Substitutions in a nanobody modelled against the exodeoxyribonuclease 7 small subunit

The starting design was a nanobody of 114 residues with no reliably modelled position on its target, the small subunit of exodeoxyribonuclease 7 from Microbacteriaceae. All structures and binding effects described here were computed, and none was measured.

Target sequence: MASTPSTSRVSPGDAPTAGASTAGVSELSYEQARDELIRVVNDLEQGSSTLEQSLALWERGEALARRCEEWLIGAKARLDAARSASLSAANPGA

Starting nanobody: QVQLQESGGGLVQAGGSLRLSCAASGSIFRNGIVGWYRQAPGKQREFVAISLGRNTDYAGSVKGRFTISRDNAKNTVYLQMNSLEPEDTAVYYCNVKRFLGDYWGQGTQVTVSA

Backbone model:
Amino acid sequence: MASTPSTSRVSPGDAPTAGASTAGVSELSYEQARDELIRVVNDLEQGSSTLEQSLALWERGEALARRCEEWLIGAKARLDAARSASLSAANPGA
Amino acid sequence: QVQLQESGGGLVQAGGSLRLSCAASGSIFRNGIVGWYRQAPGKQREFVAISLGRNTDYAGSVKGRFTISRDNAKNTVYLQMNSLEPEDTAVYYCNVKRFLGDYWGQGTQVTVSA
Repeated sequence: MASTPSTSRVSPGDAPTAGASTAGVSELSYEQARDELIRVVNDLEQGSSTLEQSLALWERGEALARRCEEWLIGAKARLDAARSASLSAANPGA
Repeated sequence: QVQLQESGGGLVQAGGSLRLSCAASGSIFRNGIVGWYRQAPGKQREFVAISLGRNTDYAGSVKGRFTISRDNAKNTVYLQMNSLEPEDTAVYYCNVKRFLGDYWGQGTQVTVSA
């Protein structure tokens, strides 16, 4: 039996669904992801949630941290490309 | 970059107690899923206890006898083991799952003699 990631979620954001923990993270800018990650960290530190709610918060924090990492890797790639373009301009025609 | 160091294992008679410690080289437990696992000879590694925020959960075989706790200021997690039985004999491992990383300690031996 092959396992594939499920893409169907019934009710993200409604009270009965803690499993929508990573909804919308892939659409966030770096600053949005960073700011929300800070809030998630603060919420985890308050410790007022149930185990299930705390796990959902942790899962969202992991997704946000990964999103931040994606942005930083992308920024490095853009910097590297800019350096390569400068070198190509200095050595035309290859 | 994170290193976990377990300590506090040893030989103890049945009915005795031990406290295991897991120290980290940084502030890694505050937001992590922290746990204790154990592996007896010839057996698979099994779950013992976890802590996430203020919530804890335990394997049924240790519930009521073992208590996980943490001191975030000292970057240390503890496993208080009471009413030890020979079946608790194992290597005990500390684990922390961070947002971007999953870290294990080297293990500490606990031996419970009859």

Residues are numbered sequentially along each chain, without an antibody numbering scheme. Every substitution was made in the nanobody, and each trial was built on and compared with the incumbent, the best design at that point.

Trial 1. Ile33Val/Arg98Met/Asp102Asn left predicted affinity about the same. Val33 in CDR1 rested against target Trp58, while in CDR3 Met98 grazed that ring and Asn102 had no lasting contact. These substitutions brought no clear gain, and the starting design remained the incumbent.

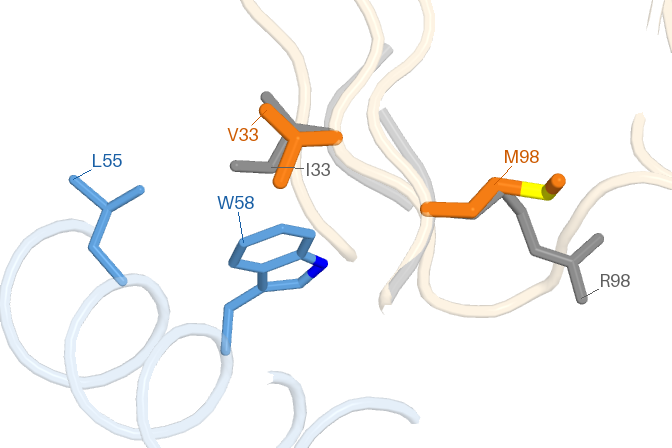
Ile33Val and Arg98Met near target Leu55 and Trp58, with old side chains in gray, new ones in orange and target residues in blue. The close-ups each come from a single predicted structure, whose polar contacts are dashed; the discussion ignores those that don't recur across predictions.

Trial 2. Asn31Leu/Arg98Met/Asp102Asn gave higher predicted affinity and became the incumbent. Leu31 in CDR1 lay against target Val41, Leu44 and Glu45, and its backbone hydrogen-bonded to Trp58. Met98 and Asn102 contributed as little contact as in trial 1. A leucine covering this largely nonpolar patch was the likeliest explanation, although it was not tested alone.

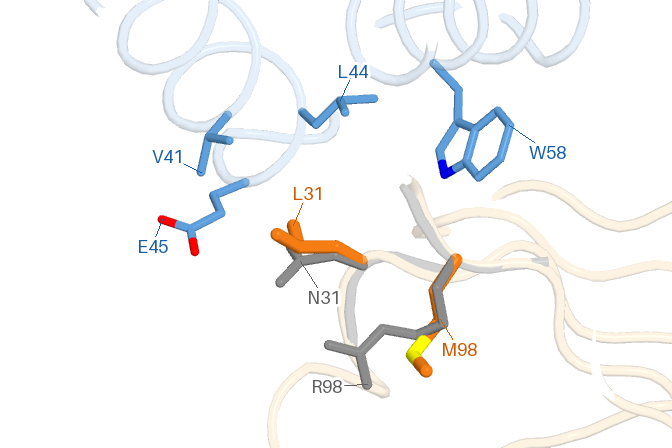
Asn31Leu and Arg98Met with target Val41, Leu44, Glu45 and Trp58, the old binder laid onto the new pose.

Trial 3. Predicted affinity was lower with Ile50Val/Asn55Pro in CDR2, and the variant could not be placed reliably. Ile50 had no stable contact, but Asn55 had packed against target Thr50 and Leu51 and hydrogen-bonded to Ser54 and the backbones of Ser49 and Leu51. Proline cannot donate hydrogen bonds, which may explain the loss.

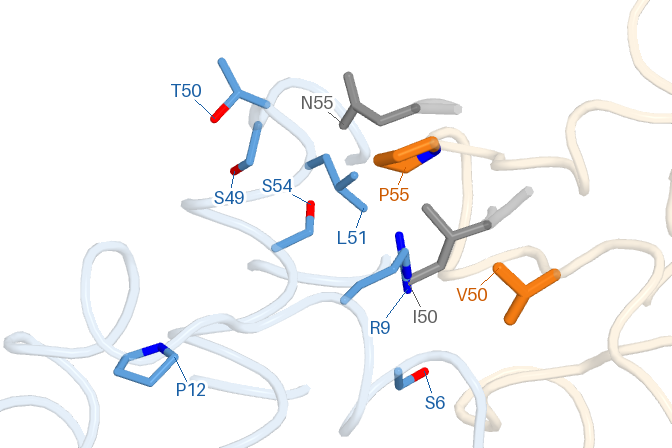
Asn55Pro and Ile50Val with target residues including Ser49, Thr50, Leu51 and Ser54.

Trial 4. Asn55Ser/Met98Phe lowered predicted affinity and left the pose uncertain. Serine is polar but shorter than asparagine, and perhaps could not span the same hydrogen-bonding partners. The bulkier ring at position 98, where methionine had only brushed target Trp58, could also have been responsible.

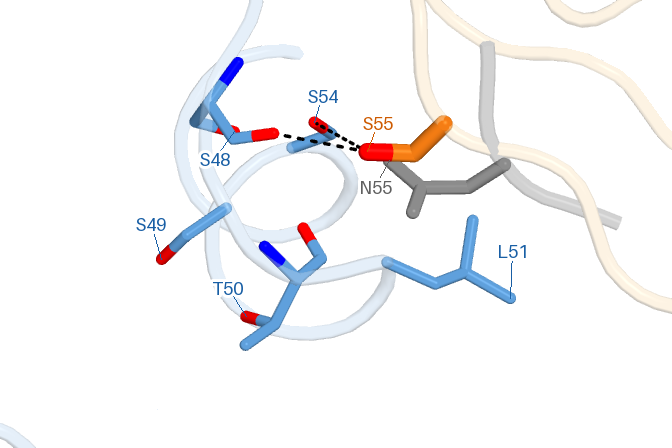
Asn55Ser with target Ser48, Ser49, Thr50, Leu51 and Ser54.

Trial 5. With Ile33Val alone, predicted affinity fell. Ile33 had packed against target Trp58, whereas the variant had no dependable pose. Valine is shorter by one carbon, and in this background that carbon may have been needed against the indole ring.

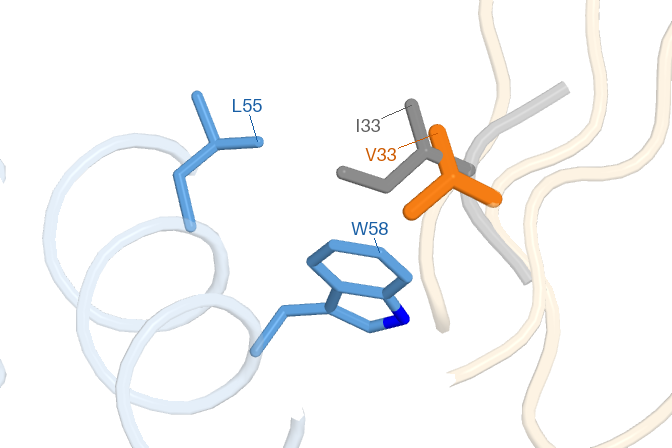
Ile33Val beside target Leu55 and Trp58.

Trial 6. Gly32Ala in CDR1 raised predicted affinity and was carried forward. Both residues touched target Trp58 only lightly, and binder Asn55 lost its hydrogen bond to the target's Leu51 backbone, so the contacts did not explain the gain. Alanine allows fewer backbone conformations than glycine and may have steadied the loop.

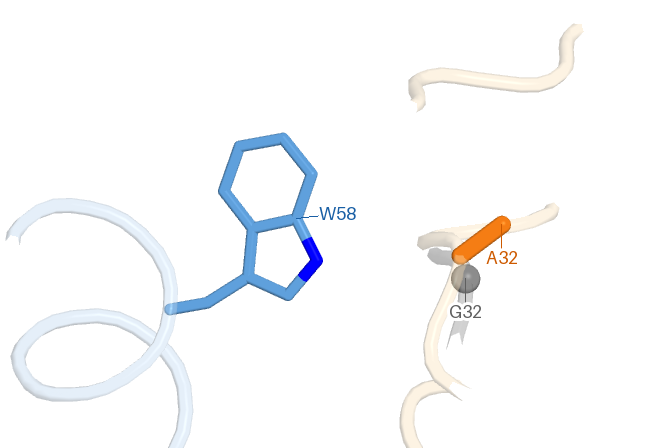
Gly32Ala beside target Trp58.

Trial 7. Leu52Val in CDR2 had lower predicted affinity than the incumbent. Leucine had lain against target Ser54, Leu55 and Trp58; the shorter valine exchanged Trp58 for Leu51, and binder Arg54 came to rest on target Gly47. In this background, the new contacts apparently did not compensate for leaving the tryptophan.

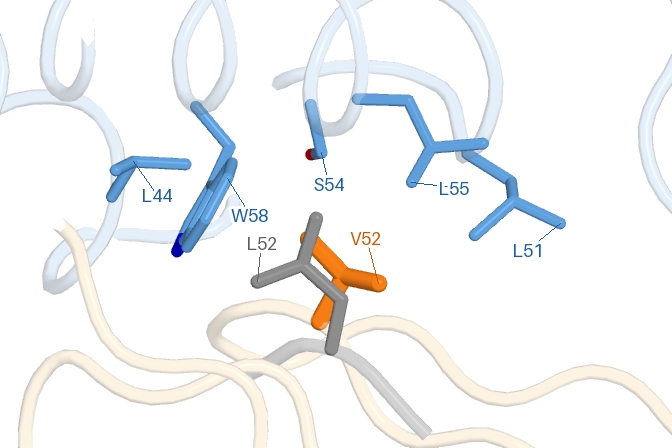
Leu52Val with target Leu44, Leu51, Ser54, Leu55 and Trp58.

Trial 8. Predicted affinity rose with Ile28Ser/Gly53Gln, and both substitutions were kept. Position 28 in CDR1 had no regular contact before or after. In CDR2, Gln53 reached target Leu44 where glycine had offered no side chain. This added packing was a plausible cause, though an indirect effect of Ser28 could not be excluded.

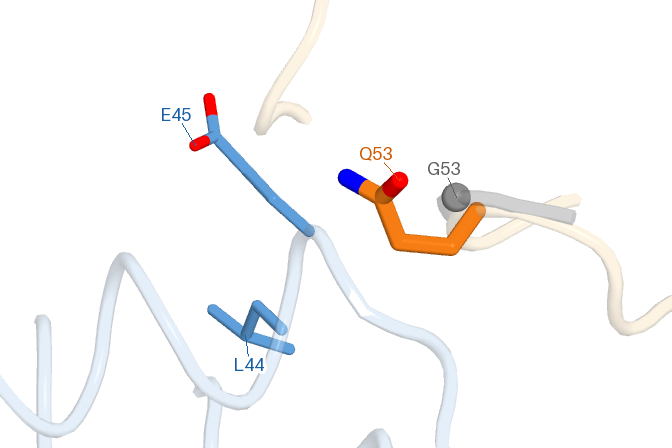
Gly53Gln with target Leu44 and Glu45.

Trial 9. Leu31Ile reduced predicted affinity. The backbone hydrogen bond to target Trp58 and the packing on Val41 persisted, but contact moved from target Glu45 to Leu44. Because the two side chains are isomers, shape probably mattered: isoleucine branches closer to the backbone and would fill this surface differently.

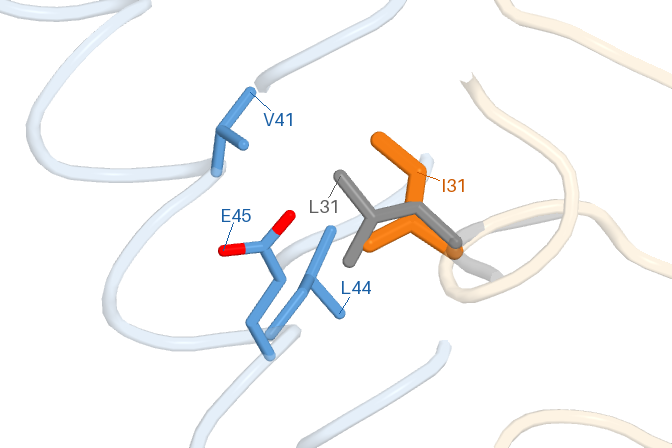
Leu31Ile with target Val41, Leu44 and Glu45, the old binder laid onto the new pose.

Trial 10. Arg30Tyr/Ala32Tyr/Leu52Thr/Asn55Tyr gave much lower predicted affinity and no reliable placement. It removed the salt bridge from Arg30 in CDR1 to target Glu45, the leucine lying against target Leu55 and Trp58, and the asparagine that had again been hydrogen-bonding to target Leu51 as well as Ser54. The tyrosines may also have crowded the interface, and no single cause could be assigned.

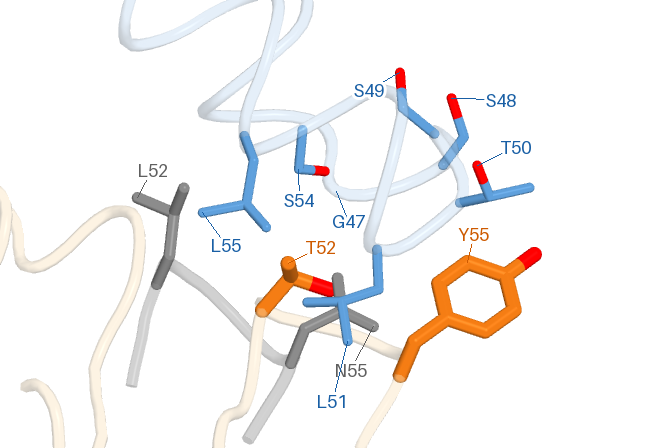
Asn55Tyr and Leu52Thr with the target stretch from Gly47 to Leu51, and Ser54 and Leu55.

Trial 11. Predicted affinity dropped sharply with Ser28Ile/Ile33Leu/Lys97Arg/Met98Gly. Residue 28 stayed clear of the target, and residues 33 and 97 still packed on target Trp58. In CDR3, Arg97 even gained a salt bridge to target Glu62, while Gly98 skimmed Trp58 and Glu62. Binder Arg54 lost its hydrogen bond to the target's Gln46 backbone, but the contacts hardly accounted for so large a decline.

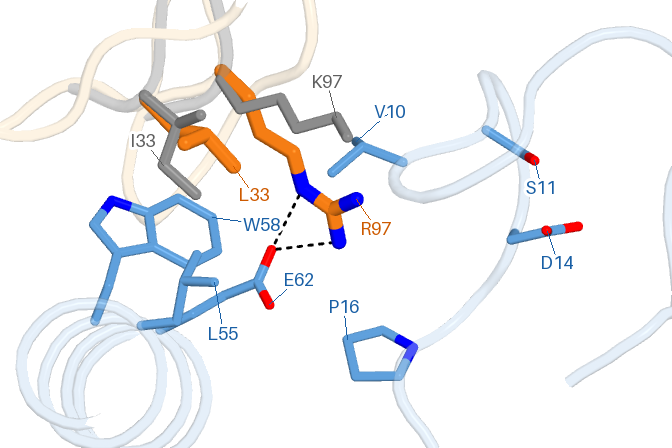
Lys97Arg and Ile33Leu with target residues including Leu55, Trp58 and Glu62, the old binder laid onto the new pose.

Trial 12. For Ile50Leu/Asn55Ser/Phe99His, predicted affinity was far lower and the pose was unresolved. Phe99 in CDR3 had nestled among target Leu37, Trp58, Gly61, Glu62 and Ala65, a site probably less suited to a smaller, more polar ring. Shortening Asn55 was another candidate cause, whereas Ile50 had made only glancing contact with target Leu51.

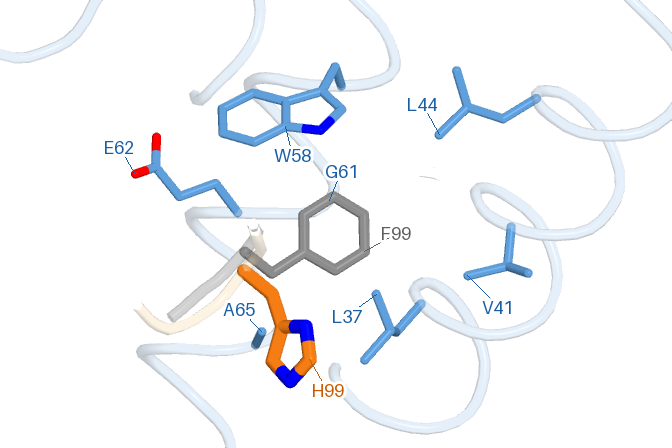
Phe99His with target residues including Leu37, Trp58, Gly61, Glu62 and Ala65, the variant laid onto the earlier pose.

Trial 13. Arg54Ile in CDR2 led to lower predicted affinity. Arginine had hydrogen-bonded to the backbone of target Gln46, which an isoleucine side chain cannot do, and the new residue found no stable partner. Binder Gln53 also traded its packing on target Leu44 for a hydrogen bond to that residue's backbone. A long donor side chain thus seemed useful here, at the end of a target helix.

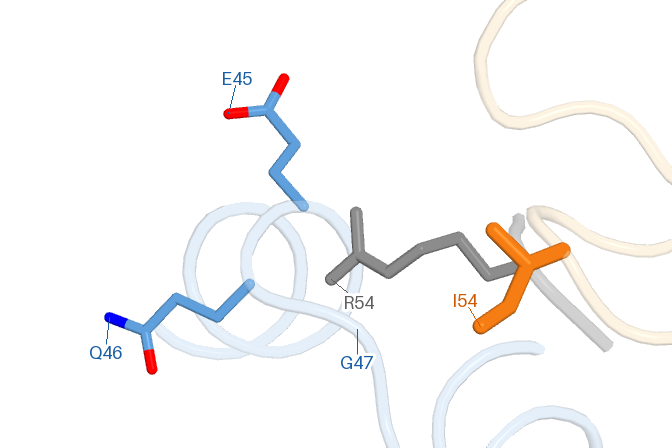
Arg54Ile with target Glu45, Gln46 and Gly47.

Trial 14. Gln53Glu/Asn55Ser/Phe99Tyr lowered predicted affinity greatly, leaving no trustworthy pose. It put a negative charge where Gln53 had packed on target Leu44, next to the acidic Glu45, and again shortened Asn55. It also added a hydroxyl to the ring at position 99, which would be costly if buried without a partner. Any of these could have contributed.

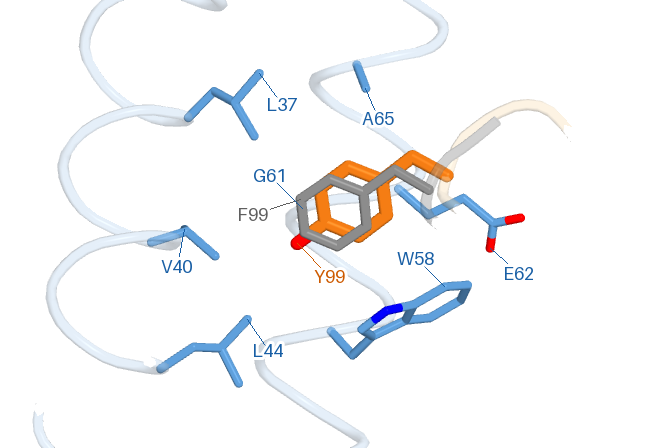
Phe99Tyr with target residues including Leu37, Trp58, Gly61, Glu62 and Ala65.

Trial 15. A large fall in predicted affinity followed Arg30Lys/Ile33Phe/Arg54Phe/Phe99Glu, and no binding position could be settled. Lys30 preserved the charge that had paired with target Glu45, but Phe33 added bulk beside target Trp58 and Phe54 lacked a side-chain donor for Gln46. Glu99 looked especially unfavorable, replacing a nonpolar ring with an acid near target Glu62, though its effect was not isolated.

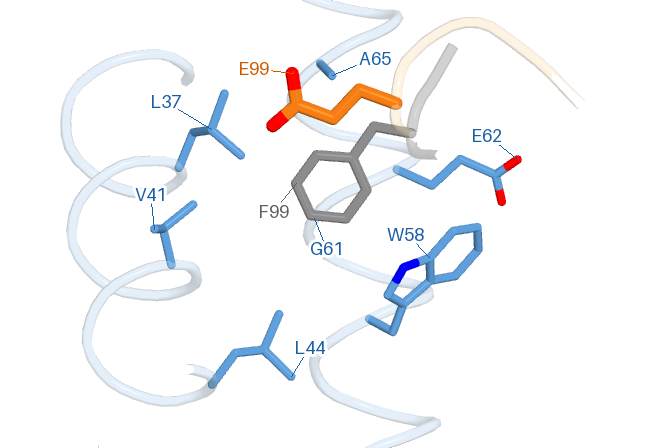
Phe99Glu with target residues including Leu37, Trp58, Gly61, Glu62 and Ala65, the variant laid onto the earlier pose.

Trial 16. Phe29Ile/Ile33Val/Val34Leu/Leu52Val had higher predicted affinity and replaced the incumbent. Val33 stayed against target Trp58, and Val52 packed on target Leu51, Ser54 and Leu55, as in trial 7. Each valine had been unfavorable alone in an earlier background, so these contacts did not explain the result. Residues 29 and 34 in CDR1 made no consistent target contact, but changing them may have reshaped the loop to suit the smaller side chains.

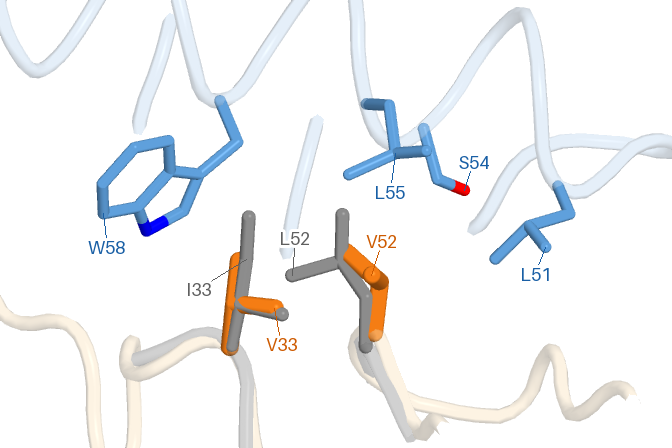
Leu52Val and Ile33Val with target Leu51, Ser54, Leu55 and Trp58, the old binder laid onto the new pose.

Trial 17. Arg30Phe/Leu100Gly left predicted affinity much lower. Phe30 lay against target Glu45 but could not form a salt bridge. In CDR3, Gly100 gave up leucine's packing on target Ala65, Arg66 and Glu69 for a backbone hydrogen bond to Glu62. Binder Ile50 gained contact with target Leu55, but binder Leu31, Asn55 and Phe99 lost their packing on target Glu45, Thr50 and Leu37, respectively, suggesting a wider loosening.

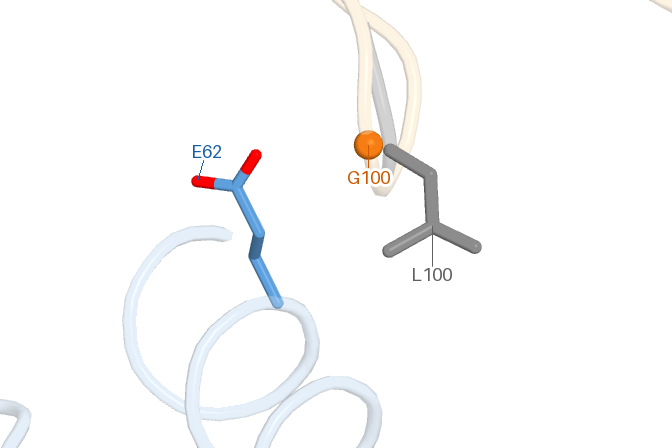
Leu100Gly beside target Glu62, the old binder laid onto the new pose.

Trial 18. Predicted affinity declined with Val33Leu/Gln53Leu/Arg54Gly/Asn102Asp. The leucines maintained packing on target Trp58 and Leu44, and residue 102 remained out of contact. Binder Arg30 gained the packing on target Glu45 that Leu31 lost, and Asn55 regained its bond to the target's Leu51 backbone. Gly54 lost the hydrogen bond to target Gln46, a plausible contributor given trial 13.

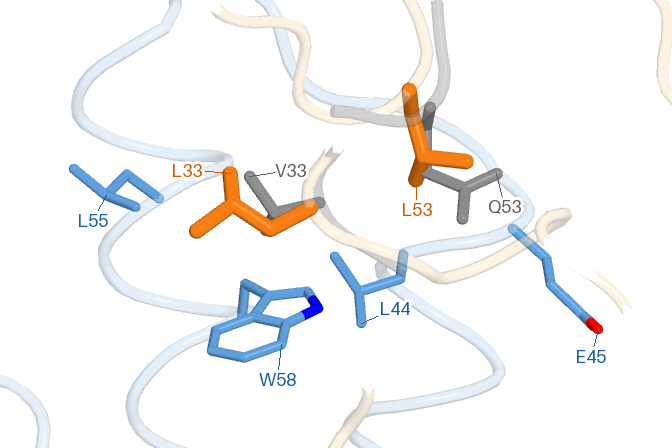
Val33Leu and Gln53Leu with target Leu44, Glu45, Leu55 and Trp58.

The best design overall came from trial 16 and carried Ile28Ser/Phe29Ile/Asn31Leu/Gly32Ala/Ile33Val/Val34Leu/Leu52Val/Gly53Gln/Arg98Met/Asp102Asn. Its predicted affinity was far higher than that of the starting design, although its interface was modelled with only moderate confidence.

Final nanobody: QVQLQESGGGLVQAGGSLRLSCAASGSSIRLAVLGWYRQAPGKQREFVAISVQRNTDYAGSVKGRFTISRDNAKNTVYLQMNSLEPEDTAVYYCNVKMFLGNYWGQGTQVTVSA

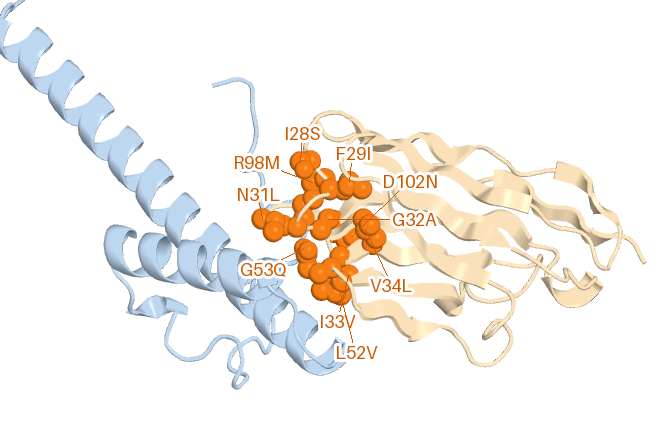
The whole final complex, with the target in pale blue, the binder in pale orange and side chains that differ from the start as orange spheres.

The predictions favored a binder that covered the nonpolar helical surface around target Trp58. Binder Leu31 served Val41 and Glu45 better than its isomer did, and its backbone bonded to Trp58, against which Val33 and Lys97 also packed. Phe99 supplied a nonpolar ring between target Leu37 and Ala65, and Leu100 extended the cover to Arg66 and Glu69. Gln53 reached target Leu44 and Val52 met Leu51, Ser54 and Leu55, while alanine was preferred to glycine at binder position 32.

Around this core, the models favored a positive charge at binder position 30 for target Glu45, arginine at 54 for the Gln46 backbone, and asparagine at 55 for Thr50, Leu51 and Ser54. They argued against removing these polar groups, placing a more polar or charged residue at 99, or stripping the side chain from 100, although among these only Arg54 was replaced on its own. Valine at 33 or 52 was disfavored as a single substitution and helped only as part of a combination that also changed residues 29 and 34.